# Fitting a helical minibinder to a sheet of mixed chemistry

A protein surface that mixes oily side chains with charged and polar ones poses a double problem: a binder must cover the nonpolar parts while leaving the polar groups either water or a partner. The target here, the nickel-type superoxide dismutase maturation protease from Streptomyces, presents such a surface across several strands and the neighbouring loops and helices.

Target sequence: MTEQGREPRALFGVAEVTGPSMYPTLRHGDQLLVHYGAEVKAGDVAVLRHPLQQDLLIVKRLVERREDGWWVLGDNPGAEGDSRVFGTVPHELLLGRVRGRYRPFAEDQRSVRGLVSWAVSAVRPVLTDRSASRRLRAR

Starting minibinder, 66 residues: MFEQAREYVDRPDRNGLRAFFAAMTPEERIRVRDRAHREADESEAAAMAFLIFAVLIREVDREERQ

In silico complex, binder last:
């Protein structure tokens, strides 16, 4: 317990995914639990400021720690708006670790397939995946 | 808080939970969200409960403004 003032040690927020760069791990419309200030490691999914448009938030997987920041990739092989284009993301632009996602249902909850999909996928932790990071690098 | 999170895990009924929040006053929704936020660091289940509460409360709040 730190005694220099009483403040929350963790700050959580919710962010919405737009665009396809983390498909199939994350989909457009997913709501993300963001743990601001959390320690991160290779394989984690994180929210960052885009290094060339720092008012733009992006969600990427942390692949490799470099001296000046992180090499990050989207999980979608068809999307290239990541470190392959803009290089290493400095440490100070990393905002938080993605801990989980909530996926809103469309109106298909009434079908059997829609009900099963909701029950399986509504709320999930977003796990560290070092094997996915190795596969992404090997590509 | 933990018991509420377990109920939502055991009964995956999004529309029922959303209706539960809609029956609250806006002030009650703020207090429930704030409590879930304060407890979110206690466990994985508490963190996921905060995510669910925050998202559904925001949906309810948006619908009331329309």
């Amino acid at each position: 317990m730190t005694e220099q003032g009483r403040e929350p040690r963790a700050l959580f927020g919710v962010a919405e995914v737009t665009g396809p760069s983390m498909y199939p791990t994350l989909r457009h419309g997913d709501q993300l639990l963001v743990h601001y200030g959390a320690e991160v490691k290779a394989g984690d999914v994180a929210v960052l400021r885009h290094p060339l448009q720092q008012d733009l938030l992006i969600v990427k997987r942390l692949v490799e720690r470099r001296e000046d920041g992180w090499w990050v990739l989207g999980d979608n092989p068809g999307a290239e708006g990541d470190s392959r284009v803009f290089g290493t993301v400095p440490h100070e632009l990393l905002l938080g670790r993605v801990r989980g996602r909530y996926r809103p249902f469309a109106e298909d909850q009434r079908s059997v397939r829609g009900l099963v999909s909701w029950a399986v996928s509504a709320v999930r932790p977003v796990l560290t995946d070092r094997s996915a990071s190795r596969r992404l690098r090997a590509r | 808080m933990f018991e509420q999170a377990r109920e939502y895990v055991d009964r995956p009924d999004r529309n029922g939970l959303r209706a539960f929040f809609a029956a609250m006053t806006p002030e009650e929704r703020i207090r429930v969200r704030d409590r879930a936020h304060r407890e979110a660091d206690e466990s994985e289940a508490a963190a996921m409960a905060f995510l669910i509460f925050a998202v559904l409360i925001r949906e309810v709040d948006r619908e009331e403004r329309q």

Every structure and every effect on binding described here comes from computation, not experiment. Each variant is made from the working design, the best so far, and compared with it.

## 1. M48R+L51I

Binder Met48 lies against the target's Arg99, Gly100 and Val123, and binder Leu51 against Val14, Leu33, Arg101 and Tyr102. What happens when these fourth-helix residues become arginine and isoleucine?

Prediction: The variant is far less likely to bind, by the model, and no reliable complex emerges. Arginine may be repelled by target Arg99, and isoleucine may fit the sheet poorly, but the two effects cannot be separated.

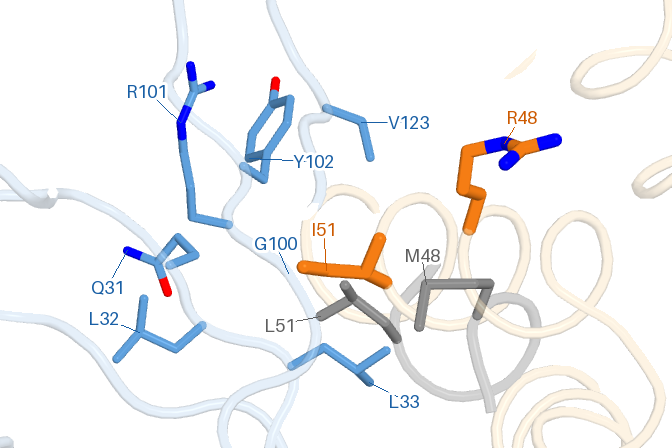
M48R+L51I, with old side chains gray, new ones orange and target residues blue, including Leu33, Tyr102 and Val123. Here and below, any dashes link polar atoms that lie close in one sampled model; the description keeps to bonds found in a majority of the models.

## 2. I30E

Ile30, in the binder's third helix, makes no consistent contact with the target. Does a swap to glutamate matter?

Prediction: By the model, binding becomes less likely, and the binder's placement is uncertain. No lost contact explains this. Isoleucine may help hold the binder's own helices together, a job that suits a charged group badly.

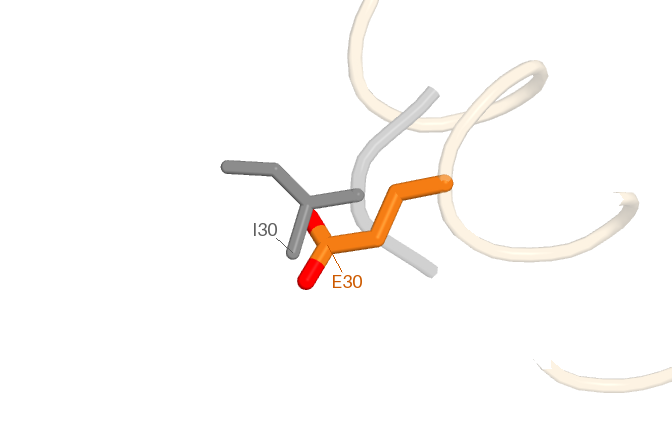
I30E, with no target residue near enough to draw.

## 3. E44K

Binder Glu44, in the fourth helix, forms a salt bridge with target Arg99. What follows from reversing its charge with lysine?

Prediction: The model makes this variant far less likely to bind and cannot place it with confidence. The probable reason is that an attractive pair has become two neighbouring positive charges.

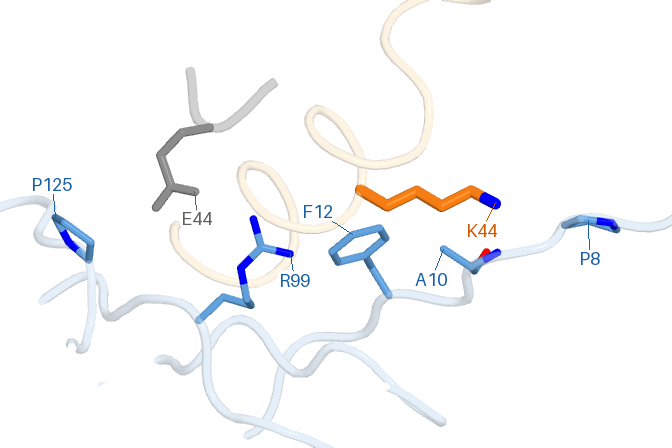
E44K, with the designs superimposed, near target residues including Phe12, Arg99 and Pro125.

## 4. F50H+V55M

On the binder's fourth helix, Phe50 touches target Phe12 and Leu33, while Val55 meets target Gln31 and Tyr102. How do histidine and methionine fare in their places?

Prediction: Binding is much less likely, by the model, with no dependable docking arrangement. Histidine brings polarity to an oily patch and methionine needs more room than valve, so either or both could be responsible.

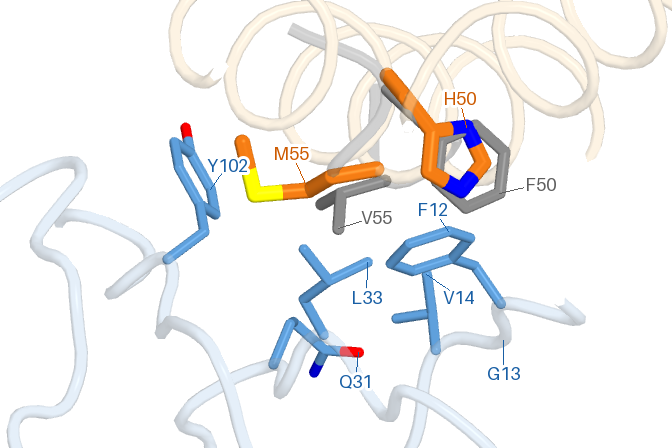
F50H+V55M, with the designs superimposed, beside target Phe12, Gln31, Leu33 and Tyr102.

## 5. L51W

Binder Leu51 sits among the strand residues Val14, Leu33, Arg101 and Tyr102 of the target. What if it alone changes, to tryptophan?

Prediction: This variant is far less likely to bind, by the model, which finds no convincing pose. The double ring is probably too bulky to let the helix settle against the sheet.

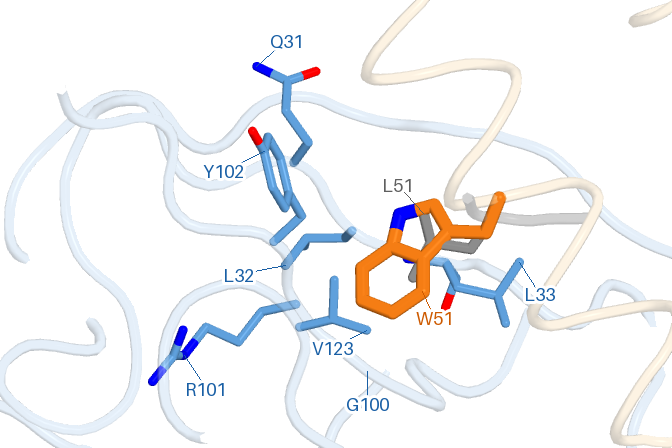
L51W among target residues including Leu33, Arg101 and Tyr102.

## 6. N15D

Asn15, in the binder's second helix, has no steady partner on the target. What does aspartate, similar in shape but negative, do here?

Prediction: The variant is more likely to bind, by the model, and N15D enters the working design. Asp15 has no steady contact either, but binder Pro12 now touches target Ser117, and binder Ile52 reaches target Trp118. Attraction to this arginine-rich target may contribute, since charges act beyond touching distance.

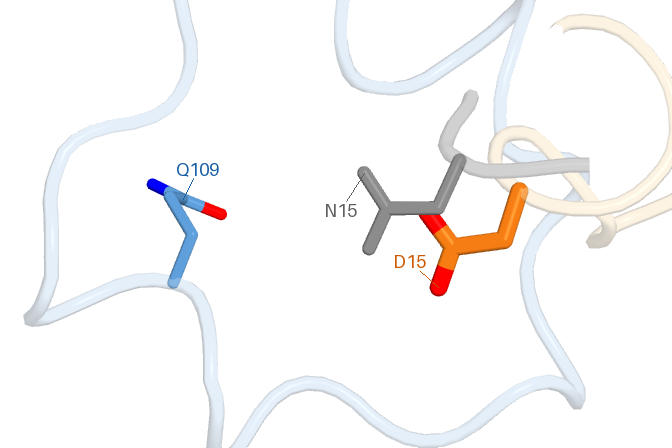
N15D near target Gln109.

## 7. I30E

With Asp15 in place, binder Ile30 still lacks a regular target contact. How does glutamate fare in this background?

Prediction: The model rates binding far less likely and gives no trustworthy complex. A second loss at this position supports the idea that the binder's own fold needs a nonpolar residue here.

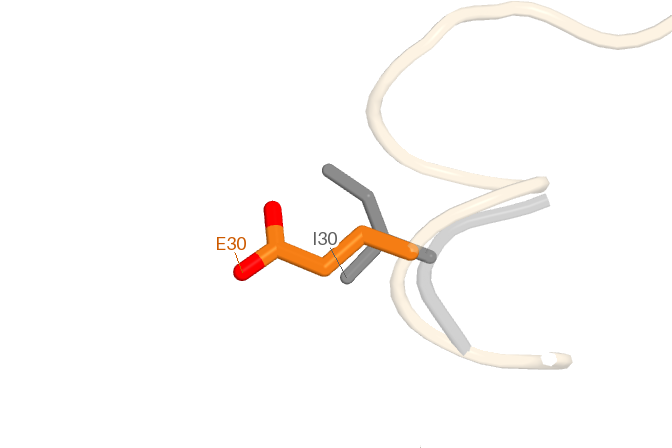
I30E, without any target residue in drawing range.

## 8. R14Y+H37L

Binder Arg14, in the second helix, rests on target Trp118. Binder His37, in the third, touches target Ala10 and Phe12 and hydrogen-bonds to the Phe12 backbone. What comes of swapping in tyrosine and leucine?

Prediction: Together they leave the design less likely to bind, by the model. Tyr14 touches target Trp118 and Ala122, while Leu37 keeps the Ala10 and Phe12 contacts without the hydrogen bond. The contacts gained by binder Pro12 and Ile52 in variant 6 also disappear. The missing bond is a plausible cause, though neither swap is tested alone.

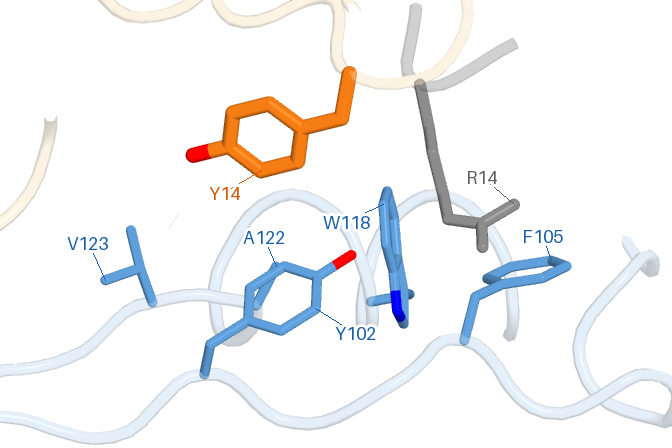
R14Y with target residues including Tyr102, Trp118 and Ala122.

## 9. E44K

Binder Glu44 still pairs with target Arg99. What does lysine do now that the binder carries Asp15?

Prediction: Again the variant is far less likely to bind, by the model, and its position is unresolved. The same result in both backgrounds suggests that the charge pairing matters greatly.

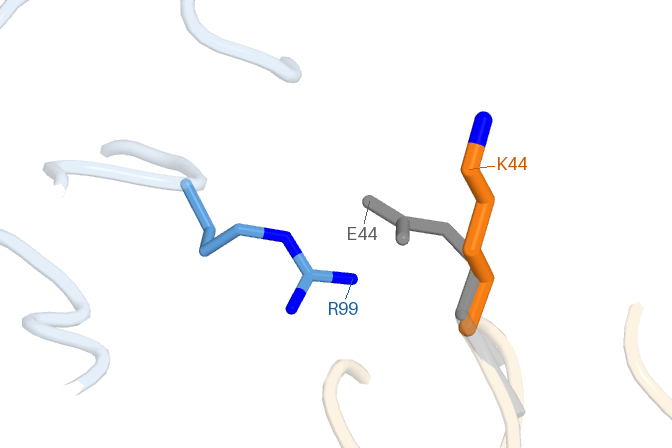
E44K beside target Arg99, with the designs superimposed.

## 10. Y8F+L51T

Tyr8, in the binder's first helix, only grazes target Trp118, whereas binder Leu51 nestles against Val14, Leu33, Arg101 and Tyr102. What is the effect of phenylalanine and threonine, respectively?

Prediction: By the model, the pair makes binding far less likely, and no clear pose remains. Small, polar threonine probably covers the sheet poorly, in line with the other losses involving Leu51. Removing the Tyr8 hydroxyl could also contribute.

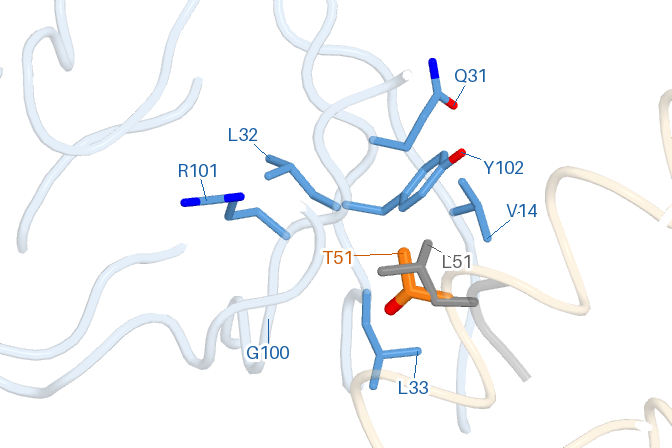
L51T facing target residues including Val14, Leu33 and Tyr102.

## 11. A47L

Ala47, on the binder's fourth helix, just brushes target Leu33. How does the larger leucine compare?

Prediction: It leaves the design less likely to bind, by the model. Leu47 reaches target Phe12, Leu33 and Arg99, but binder Met48 loses touch with target Gly100. The added bulk may prop the helix away from the sheet, so that new contacts come at a neighbour's expense.

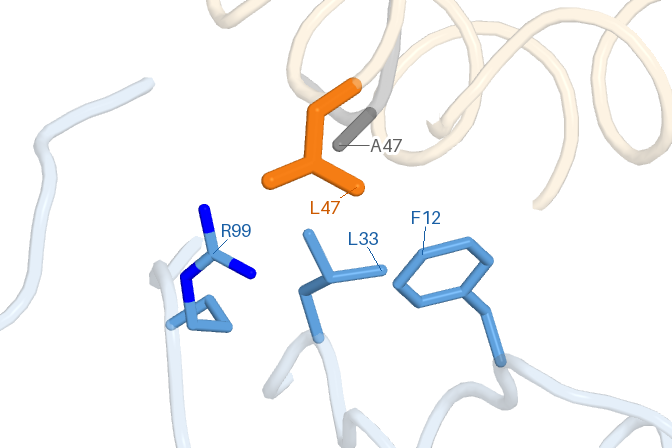
A47L with target Phe12, Leu33 and Arg99.

## 12. V9L+D41E

Binder Val9, in the first helix, skims target Ser117 and Ala119, and binder Asp41, in the third, lies on target Phe12. What happens when each gains a carbon, becoming leucine and glutamate?

Prediction: The variant is far more likely to bind, by the model, and both swaps are carried forward. Leu9 contacts target Ala119 and makes a backbone hydrogen bond to Ser117, while Glu41 spans target Leu11 and Phe12. Binder Arg11 gains a backbone-to-backbone hydrogen bond with target Trp118, although binder Pro12 leaves Ser117. Longer reach may help, but neither swap can claim the gain alone.

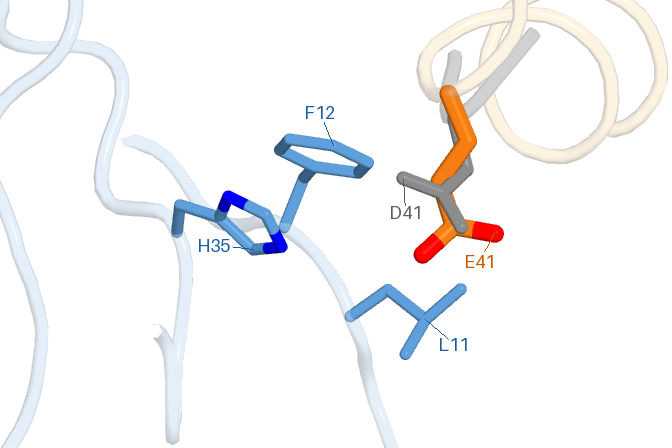
D41E near target Leu11, Phe12 and His35.

## 13. P12G

Pro12, in the loop between the binder's first two helices, now touches target Arg113. What if flexible glycine replaces this rigid residue?

Prediction: The model finds binding more likely, so P12G joins the working design. Gly12 makes only glancing contact with target Ser117 and Trp118. Binder Leu9 shifts from target Ala119 to Trp118, and the backbone hydrogen bonds of binder Leu9 and Arg11 vanish. These contacts do not readily explain the gain, though a freer loop may let the helices settle better.

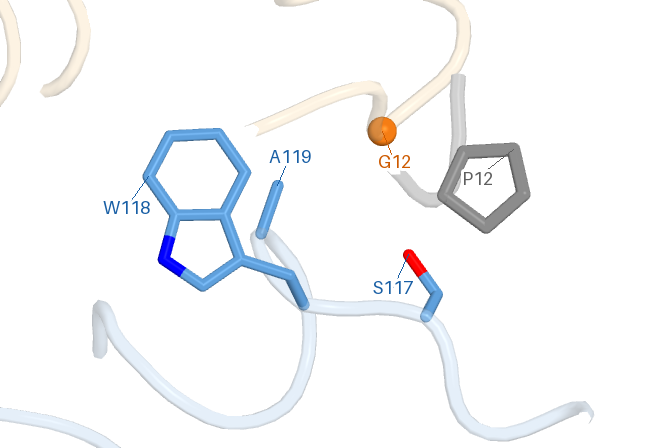
P12G, with the designs superimposed, beside target Ser117, Trp118 and Ala119.

## 14. V55I

Binder Val55 sits against target Gln31 and Tyr102. What difference does the extra carbon of isoleucine make?

Prediction: Binding is less likely, by the model. Ile55 touches the same target residues, so the contacts offer no explanation. Space may be tight, which would also fit the result of the earlier variant containing methionine here.

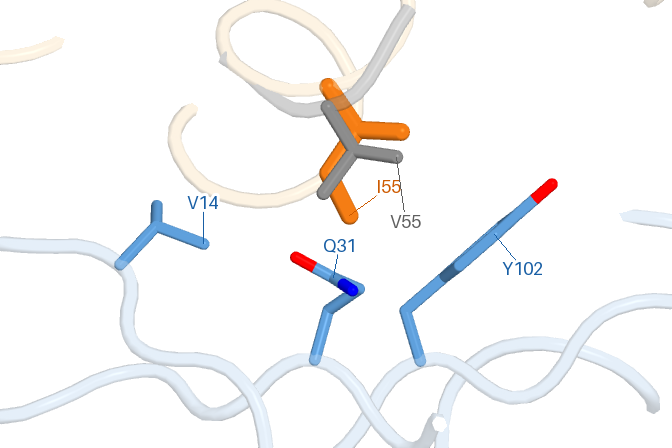
V55I with target Val14, Gln31 and Tyr102.

## 15. F50W

Binder Phe50 leans on target Phe12 and Leu33. How does a larger aromatic, tryptophan, suit this patch?

Prediction: By the model, the tryptophan variant is less likely to bind. Trp50 keeps both contacts and adds target Gly13 and Val14, so lost coverage is not the cause. Its shape or its polar ring nitrogen, a feature histidine shares, may suit the patch less well.

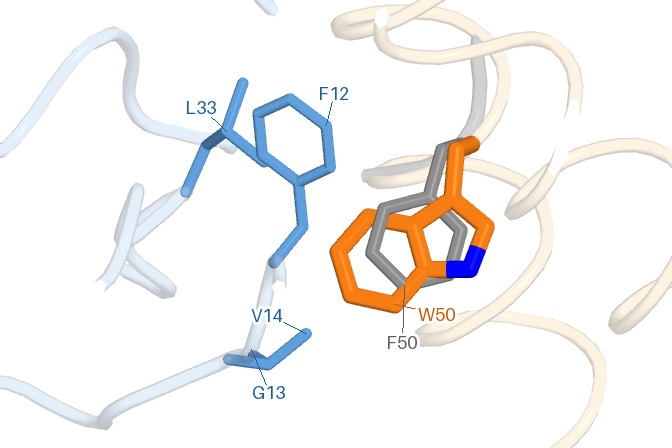
F50W against target Phe12, Gly13, Val14 and Leu33.

## 16. L9V+E41L

Binder Leu9 touches target Trp118, and binder Glu41 lies along target Leu11 and Phe12. What happens with valine back at position 9 and leucine at 41?

Prediction: The variant is about as likely to bind as before, by the model, and the working design stays unchanged. Val9 only grazes target Ala119, Leu41 keeps the Leu11 and Phe12 contacts, and binder Met48 gains one with target Arg99. Position 41 may depend more on carbon surface than on charge, although the two swaps could be offsetting each other.

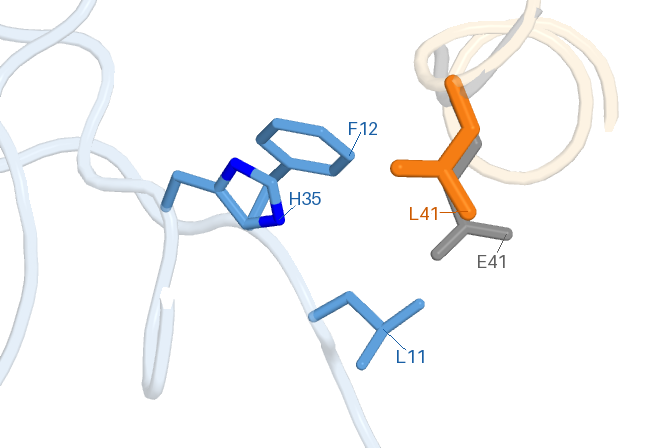
E41L near target Leu11, Phe12 and His35.

## What this target wants from a binder

The best design in the series carries V9L+P12G+N15D+D41E. By the model, it is far more likely to bind than the start, and its interface is predicted with confidence.

Its sequence: MFEQAREYLDRGDRDGLRAFFAAMTPEERIRVRDRAHREAEESEAAAMAFLIFAVLIREVDREERQ

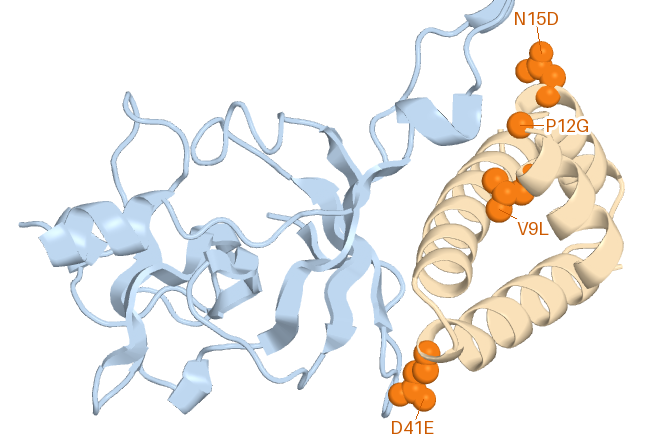
The whole final complex, with the target pale blue, the binder pale orange and the side chains that differ from the start as orange spheres.

The predictions favor a helix that lays closely sized nonpolar side chains on the target's sheet. Binder Leu51 sits in the middle, with Met48 on target Gly100 and Val123, Phe50 on target Phe12 and Leu33, and Val55 on target Gln31 and Tyr102. Binder position 47 does better with alanine than with leucine.

Around this patch they favor matched polar partners, with the clearest support for binder Glu44 opposite target Arg99. In the final model, binder Asp15 also forms a salt bridge with target Arg110, while binder His37 and Arg58 hydrogen-bond to the target's Phe12 backbone and Gln31, respectively.

At the edges, binder Ala40 and Glu41 cover target Phe12, and binder Leu9, Arg14, Ile52 and Leu56 gather around target Trp118. Glycine is preferred to proline at binder position 12, and positions 9 and 41 appear to allow some variety.

The predictions argue against lysine at binder position 44, glutamate at 30 and extra bulk at 47, 50, 51 or 55. Less directly, the paired swaps warn against polar residues in the central patch. On this surface, modelled binding seems to reward a close fit more than a larger side chain that touches more of the target.